User: The target is an HD domain-containing protein from Actinomycetes, possibly just one domain of it.

Target sequence: MTRVAAQAARYARTVDPRRRDALIAAAWLHDIGYVPALRDTGFHPVDGARYLRARGWPEEVCALVAHHSGARYIAAERGIDEALSDFTFVEDEVTDAVTLADQTSSPTGHTVMDVEDRMRDMLDRHGPDSPHHRAHPKRASYFRAVRDRVGRRLDADDAGAPNPV

Starting nanobody sequence: EVQLVESGGGQVETGGSLRLSCQASGSTSDVILMAWFRQRPGKEREFVATIFAITGFVTYGSSVKGRFTISRDNAKSTVYLQMNSLKPEDTAVYYCYALDPLGDSWGQGTQVTVSS

Expert: All structures and changes in binding described here are computed, not measured.

User: In the binder's CDR3, Y97 hydrogen-bonds to target Y51. What's the predicted outcome of Y97V?

Expert: A reduction, so the starting sequence remains the working design. No reliable pose emerges, but valine probably suffers from lacking tyrosine's reach and hydroxyl.

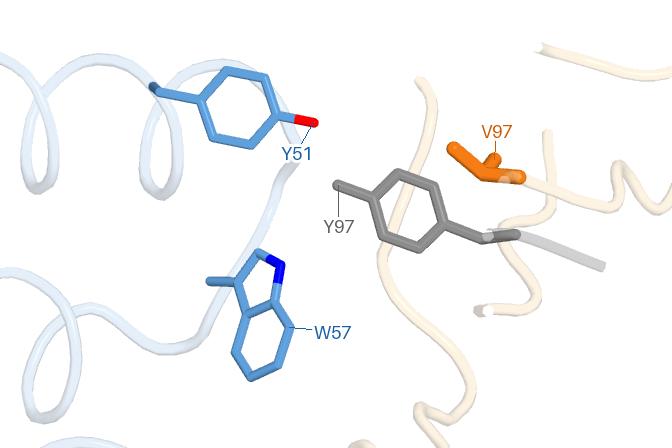
Y97V beside target Y51 and W57, with the old side chain gray, the new one orange and target residues blue. Each close-up shows one of several predicted models, with close polar atoms joined by dashes; the description keeps to bonds found in a majority of the models.

User: The binder's I32, in CDR1, has no steady target contact. Is binding preserved in the I32F mutant?

Expert: Preserved and improved, by prediction, so F32 joins the working design. The ring only grazes target V35, while binder D104 gains packing on target Y51 and binder I54 leaves target W28. A larger hydrophobic group may suit this edge, though so light a contact explains little.

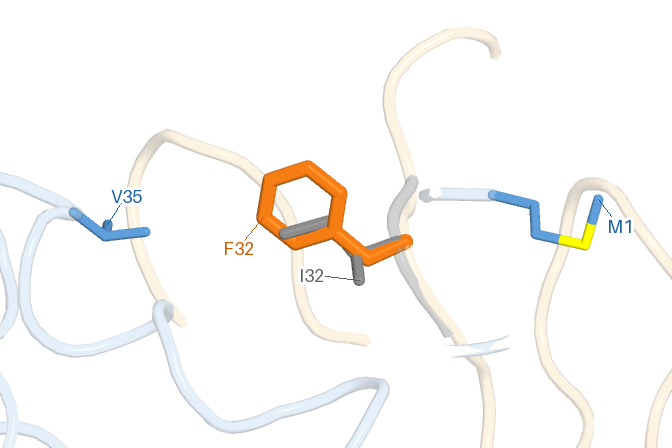
I32F with target M1 and V35.

User: F52, in CDR2, packs against target W28. Give me a call on F52W: keep, cut, or indifferent?

Expert: Cut; predicted binding worsens sharply. Tryptophan touches target W28 and L29, but binder L99 loses target Y51. The bigger ring may shift how the binder sits.

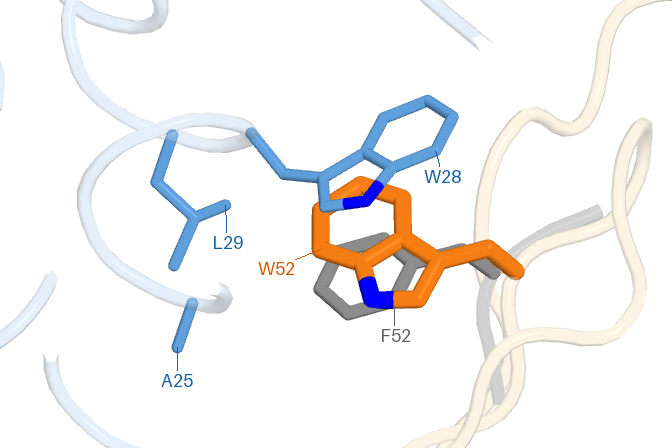
F52W with target A25, W28 and L29.

User: V31, in CDR1, makes no lasting contact with the target. Would you keep V31I or drop it?

Expert: Drop it; modelled binding suffers. Isoleucine makes no steady contact either, and binder Y60 loses a backbone hydrogen bond to target D21. The contacts offer no direct explanation.

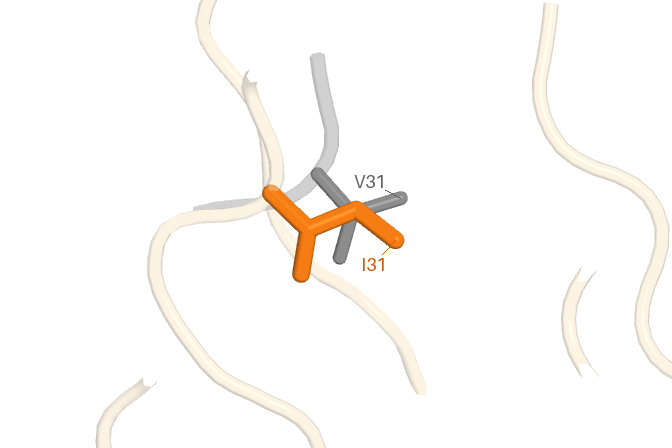
V31I, with no target residue close enough to draw.

User: The binder's T55, in CDR2, rests against target M1 and W28. Is T55R a help, a hindrance, or neither?

Expert: A predicted help, and it enters the working design. The arginine holds no steady target contact, but binder I54 and F57 now pack on target W28. The benefit may come from these neighbors settling against the tryptophan.

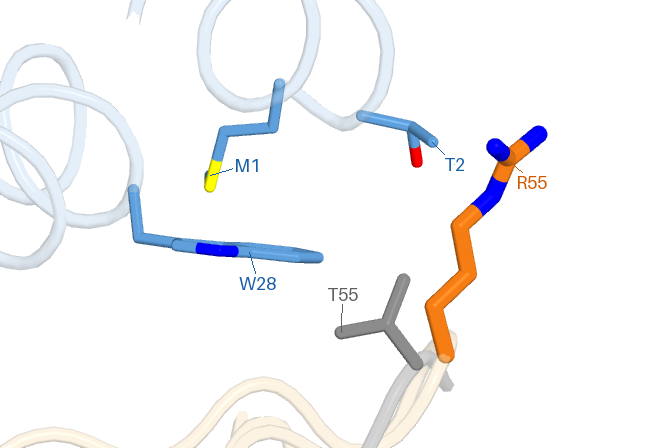
T55R with target M1, T2 and W28.

User: L33, in CDR1, packs on target W57. What does L33I do to binding?

Expert: It reduces it in the model, so leucine stays. Isoleucine keeps target W57 and adds L29, and binder F52 and Y97 gain contacts. However, binder L99 loses target I32 and Y51, and binder K65 loses packing on target D21. Branching nearer the backbone may disturb the wider fit.

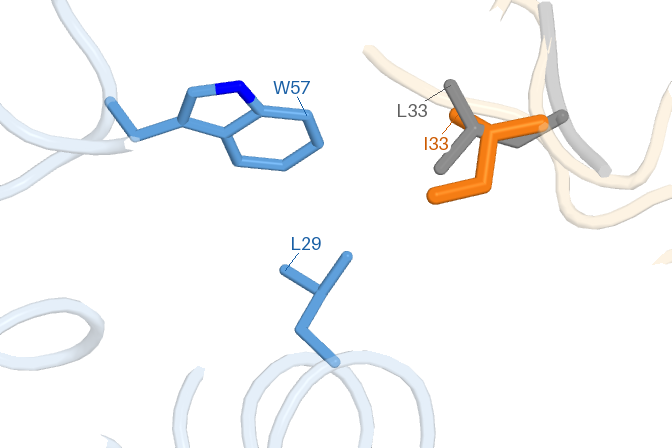
L33I with target L29 and W57.

User: G103, in CDR3, brushes target A37, L38 and Y51. Does binding hold up with G103D?

Expert: No, it's predicted to fall, so glycine stays. Aspartate finds no steady partner, binder L99 loses target Y51, and binder F32 trades target I32 for M1 and W28. A charged side chain probably fits poorly beside this largely nonpolar patch.

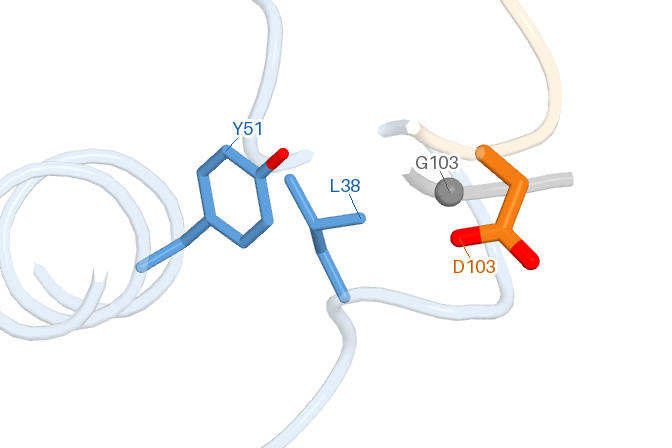
G103D with target L38 and Y51.

User: L99, also in CDR3, packs on target I32 and Y51. Keep, cut, or indifferent on L99V?

Expert: Cut; computed binding worsens. Valine only skims those two residues, although binder F37 gains target R55. Leucine's extra length seems necessary to reach them properly.

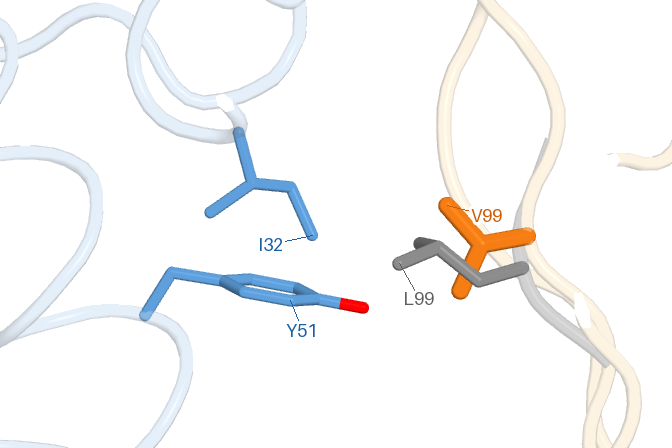
L99V with target I32 and Y51.

User: T50, in CDR2, sits against target W57. Would you keep the T50Y mutant?

Expert: Drop it; predicted binding suffers badly. Tyrosine touches target A25 as well as W57, but the backbone hydrogen bonds from binder F47 to target G56 and binder Y60 to target D21 disappear. Binder T59 also loses target I24. The ring likely wedges the surfaces apart.

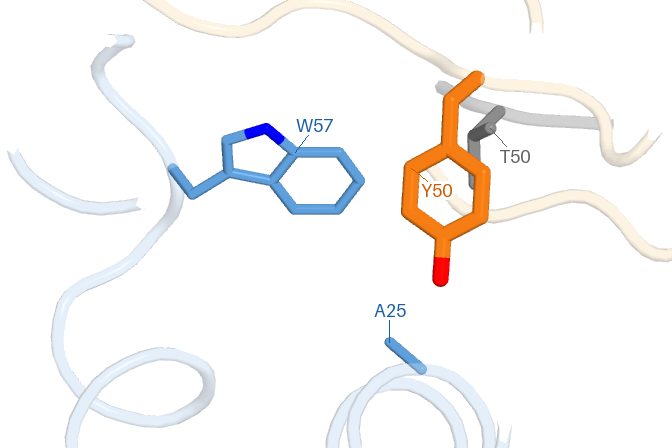
T50Y with target A25 and W57.

User: In the working design, Y97 lightly touches target Y51, R55 and W57. What's your verdict on Y97S?

Expert: A large predicted hindrance, so tyrosine stays. Serine makes no steady contact, and binder F32, F37 and T59 lose target I32, G56 and I24, respectively. Together with valine, this suggests that the long aromatic side chain matters and a hydroxyl alone is insufficient.

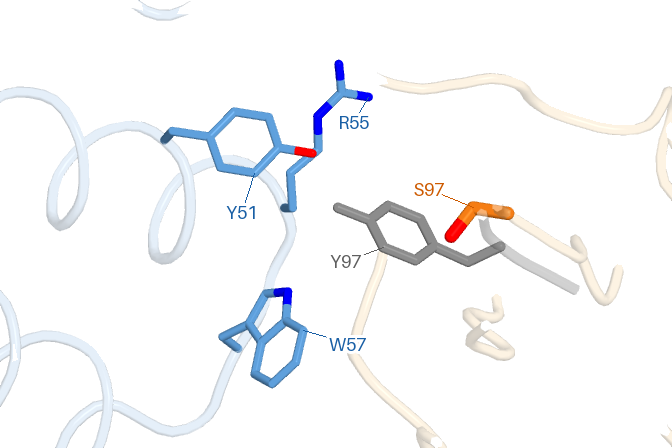
Y97S with target Y51, R55 and W57.

User: Binder F32 now packs on target I32. What's the outcome of F32G?

Expert: A predicted reduction, so F32 stays. Glycine just grazes target W28. Binder L33 gains that tryptophan, but binder I54 and F57 lose it, and binder F52 loses target L29. Binder R45 also nears the like-charged target R55. Phenylalanine beats both isoleucine and glycine, perhaps because its bulk supports the surrounding packing.

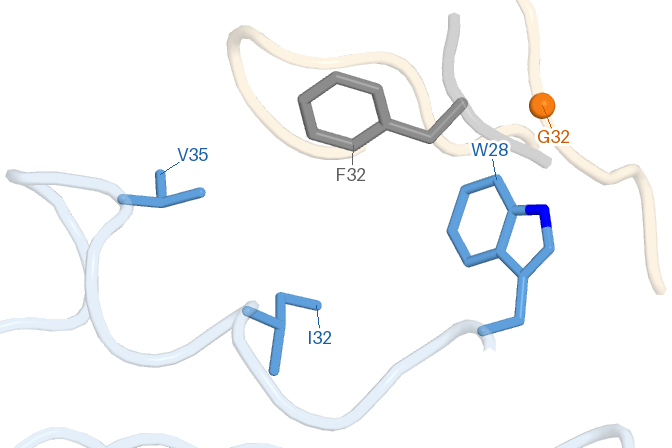
F32G with target W28, I32 and V35.

User: T59, in CDR2, packs on target D21, I24 and A25. Is binding preserved with T59H?

Expert: No, it's greatly reduced in the prediction, so threonine stays. Histidine trades target I24 for A22, while binder Y60 loses its backbone hydrogen bond to target D21 and binder K65 its packing there. The ring is probably too large for this spot against the helix.

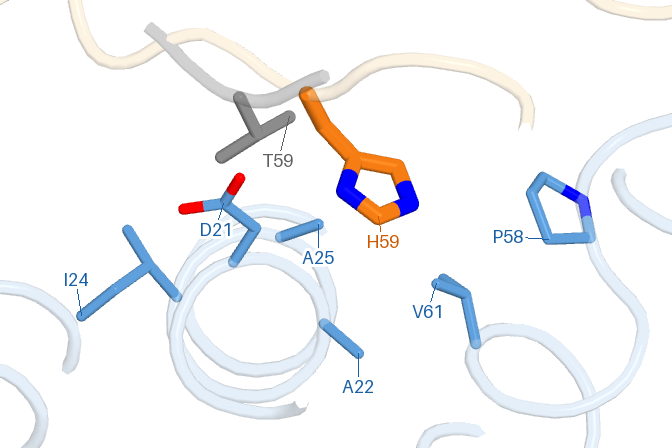
T59H with target D21, A22, I24, A25, P58 and V61.

User: The binder's F57, in CDR2, leans on target W28. What's your call on F57T?

Expert: Keep; predicted binding improves, and the working design takes it. Threonine still packs on target W28. Binder F32 gains that residue too and binder F37 gains target R55, though binder F32 and L99 both lose target I32. A smaller side chain may let the binder settle better around the tryptophan.

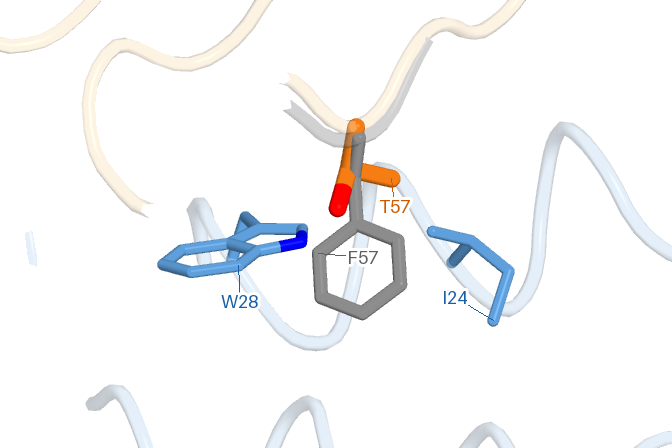
F57T with target I24 and W28.

User: Binder F52 now packs on target W28 and L29. Would you keep or drop F52H?

Expert: Drop it; modelled binding falls steeply. The pose is too uncertain to read, but a smaller, polar ring is plausibly a poor match for these hydrophobic residues.

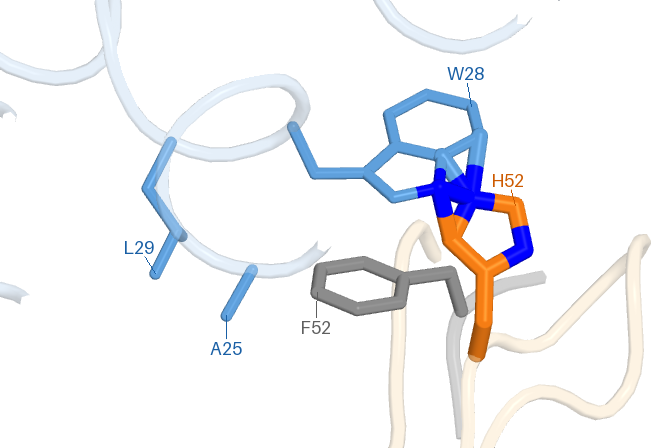
F52H with target A25, W28 and L29.

User: D104, in CDR3, packs against and hydrogen-bonds to target Y51, and forms a salt bridge with target R55. Does D104E help, hinder, or neither?

Expert: Neither, really, as predicted, so aspartate stays. Glutamate keeps all those interactions, though binder L99 loses target Y51 and binder R45 approaches the like-charged target R55. The carboxylate seems to serve at either length.

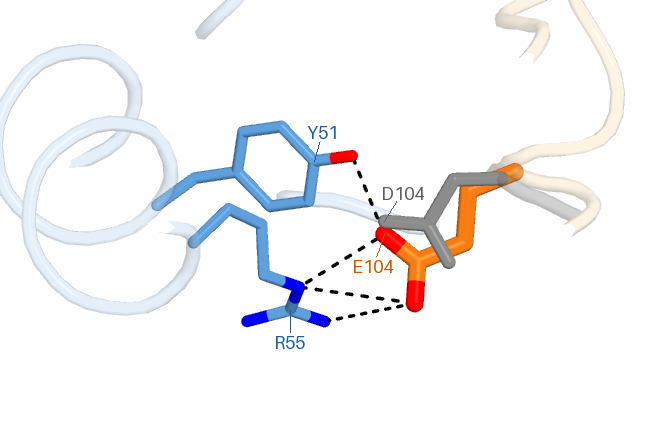
D104E with target Y51 and R55.

User: Back at binder F52, which lies against target W28 and L29, what's the outcome of F52L?

Expert: A large predicted reduction, with no trustworthy pose, so phenylalanine stays. Since tryptophan and histidine also fare badly, the site appears to need phenylalanine's particular size and flat, nonpolar shape.

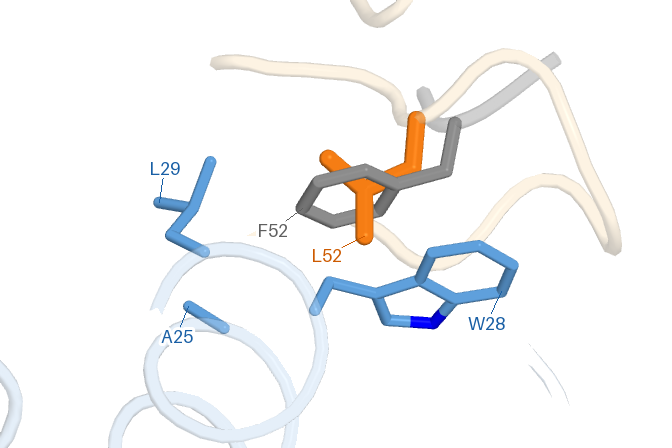
F52L with target A25, W28 and L29.

User: Binder T59 still contacts target D21, I24 and A25. Is binding preserved with T59R?

Expert: No, it's predicted to drop sharply, so threonine stays. Arginine could in principle pair with target D21, but no dependable pose emerges. As with histidine, crowding is the likely problem.

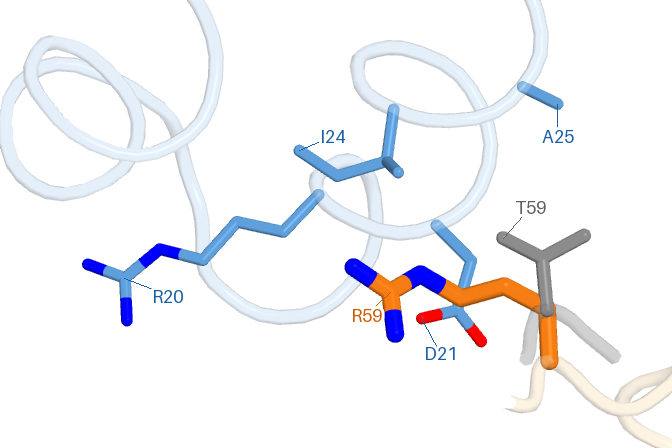
T59R with target R20, D21, I24 and A25.

User: Which design comes out best, and what does this target want from a binder?

Expert: The best carries I32F, T55R and F57T. It is predicted to bind far better than the start, with a confidently modelled interface.

Final sequence: EVQLVESGGGQVETGGSLRLSCQASGSTSDVFLMAWFRQRPGKEREFVATIFAIRGTVTYGSSVKGRFTISRDNAKSTVYLQMNSLKPEDTAVYYCYALDPLGDSWGQGTQVTVSS

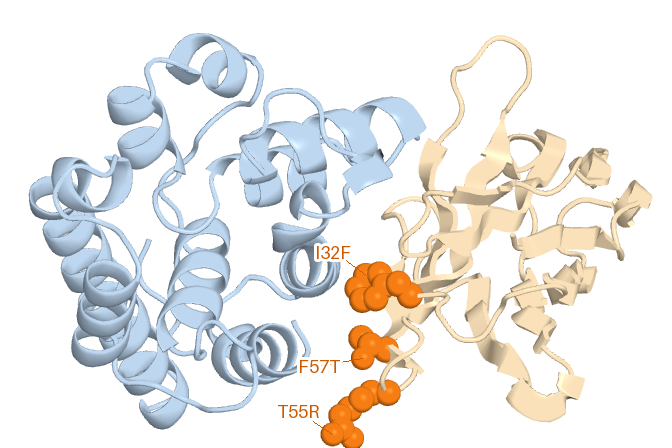
The final complex, with the target pale blue, the binder pale orange and the changed side chains as orange spheres.

The predictions favor close packing around the target's two tryptophans, W28 and W57. Binder F32, F52, I54 and T57 surround the first, with phenylalanine preferred at 32 and especially 52, and threonine over phenylalanine at 57. Arginine is favored over threonine at binder position 55, apparently indirectly. The second tryptophan meets binder L33, compact T50 and the untested framework residues F37 and F47, with F47 also making a backbone hydrogen bond to target G56.

Around target Y51 and R55, the predictions favor a binder with tyrosine at 97, leucine at 99, glycine at 103 and either acidic residue at 104. Near target D21, they favor a small threonine at binder position 59, which seems to leave room for binder Y60's backbone hydrogen bond and K65's salt bridge.

On the binder, they argue against bulk at 50 or 59, shorter side chains at 97 or 99, aspartate at 103, replacing F52, and even the conservative changes V31I and L33I.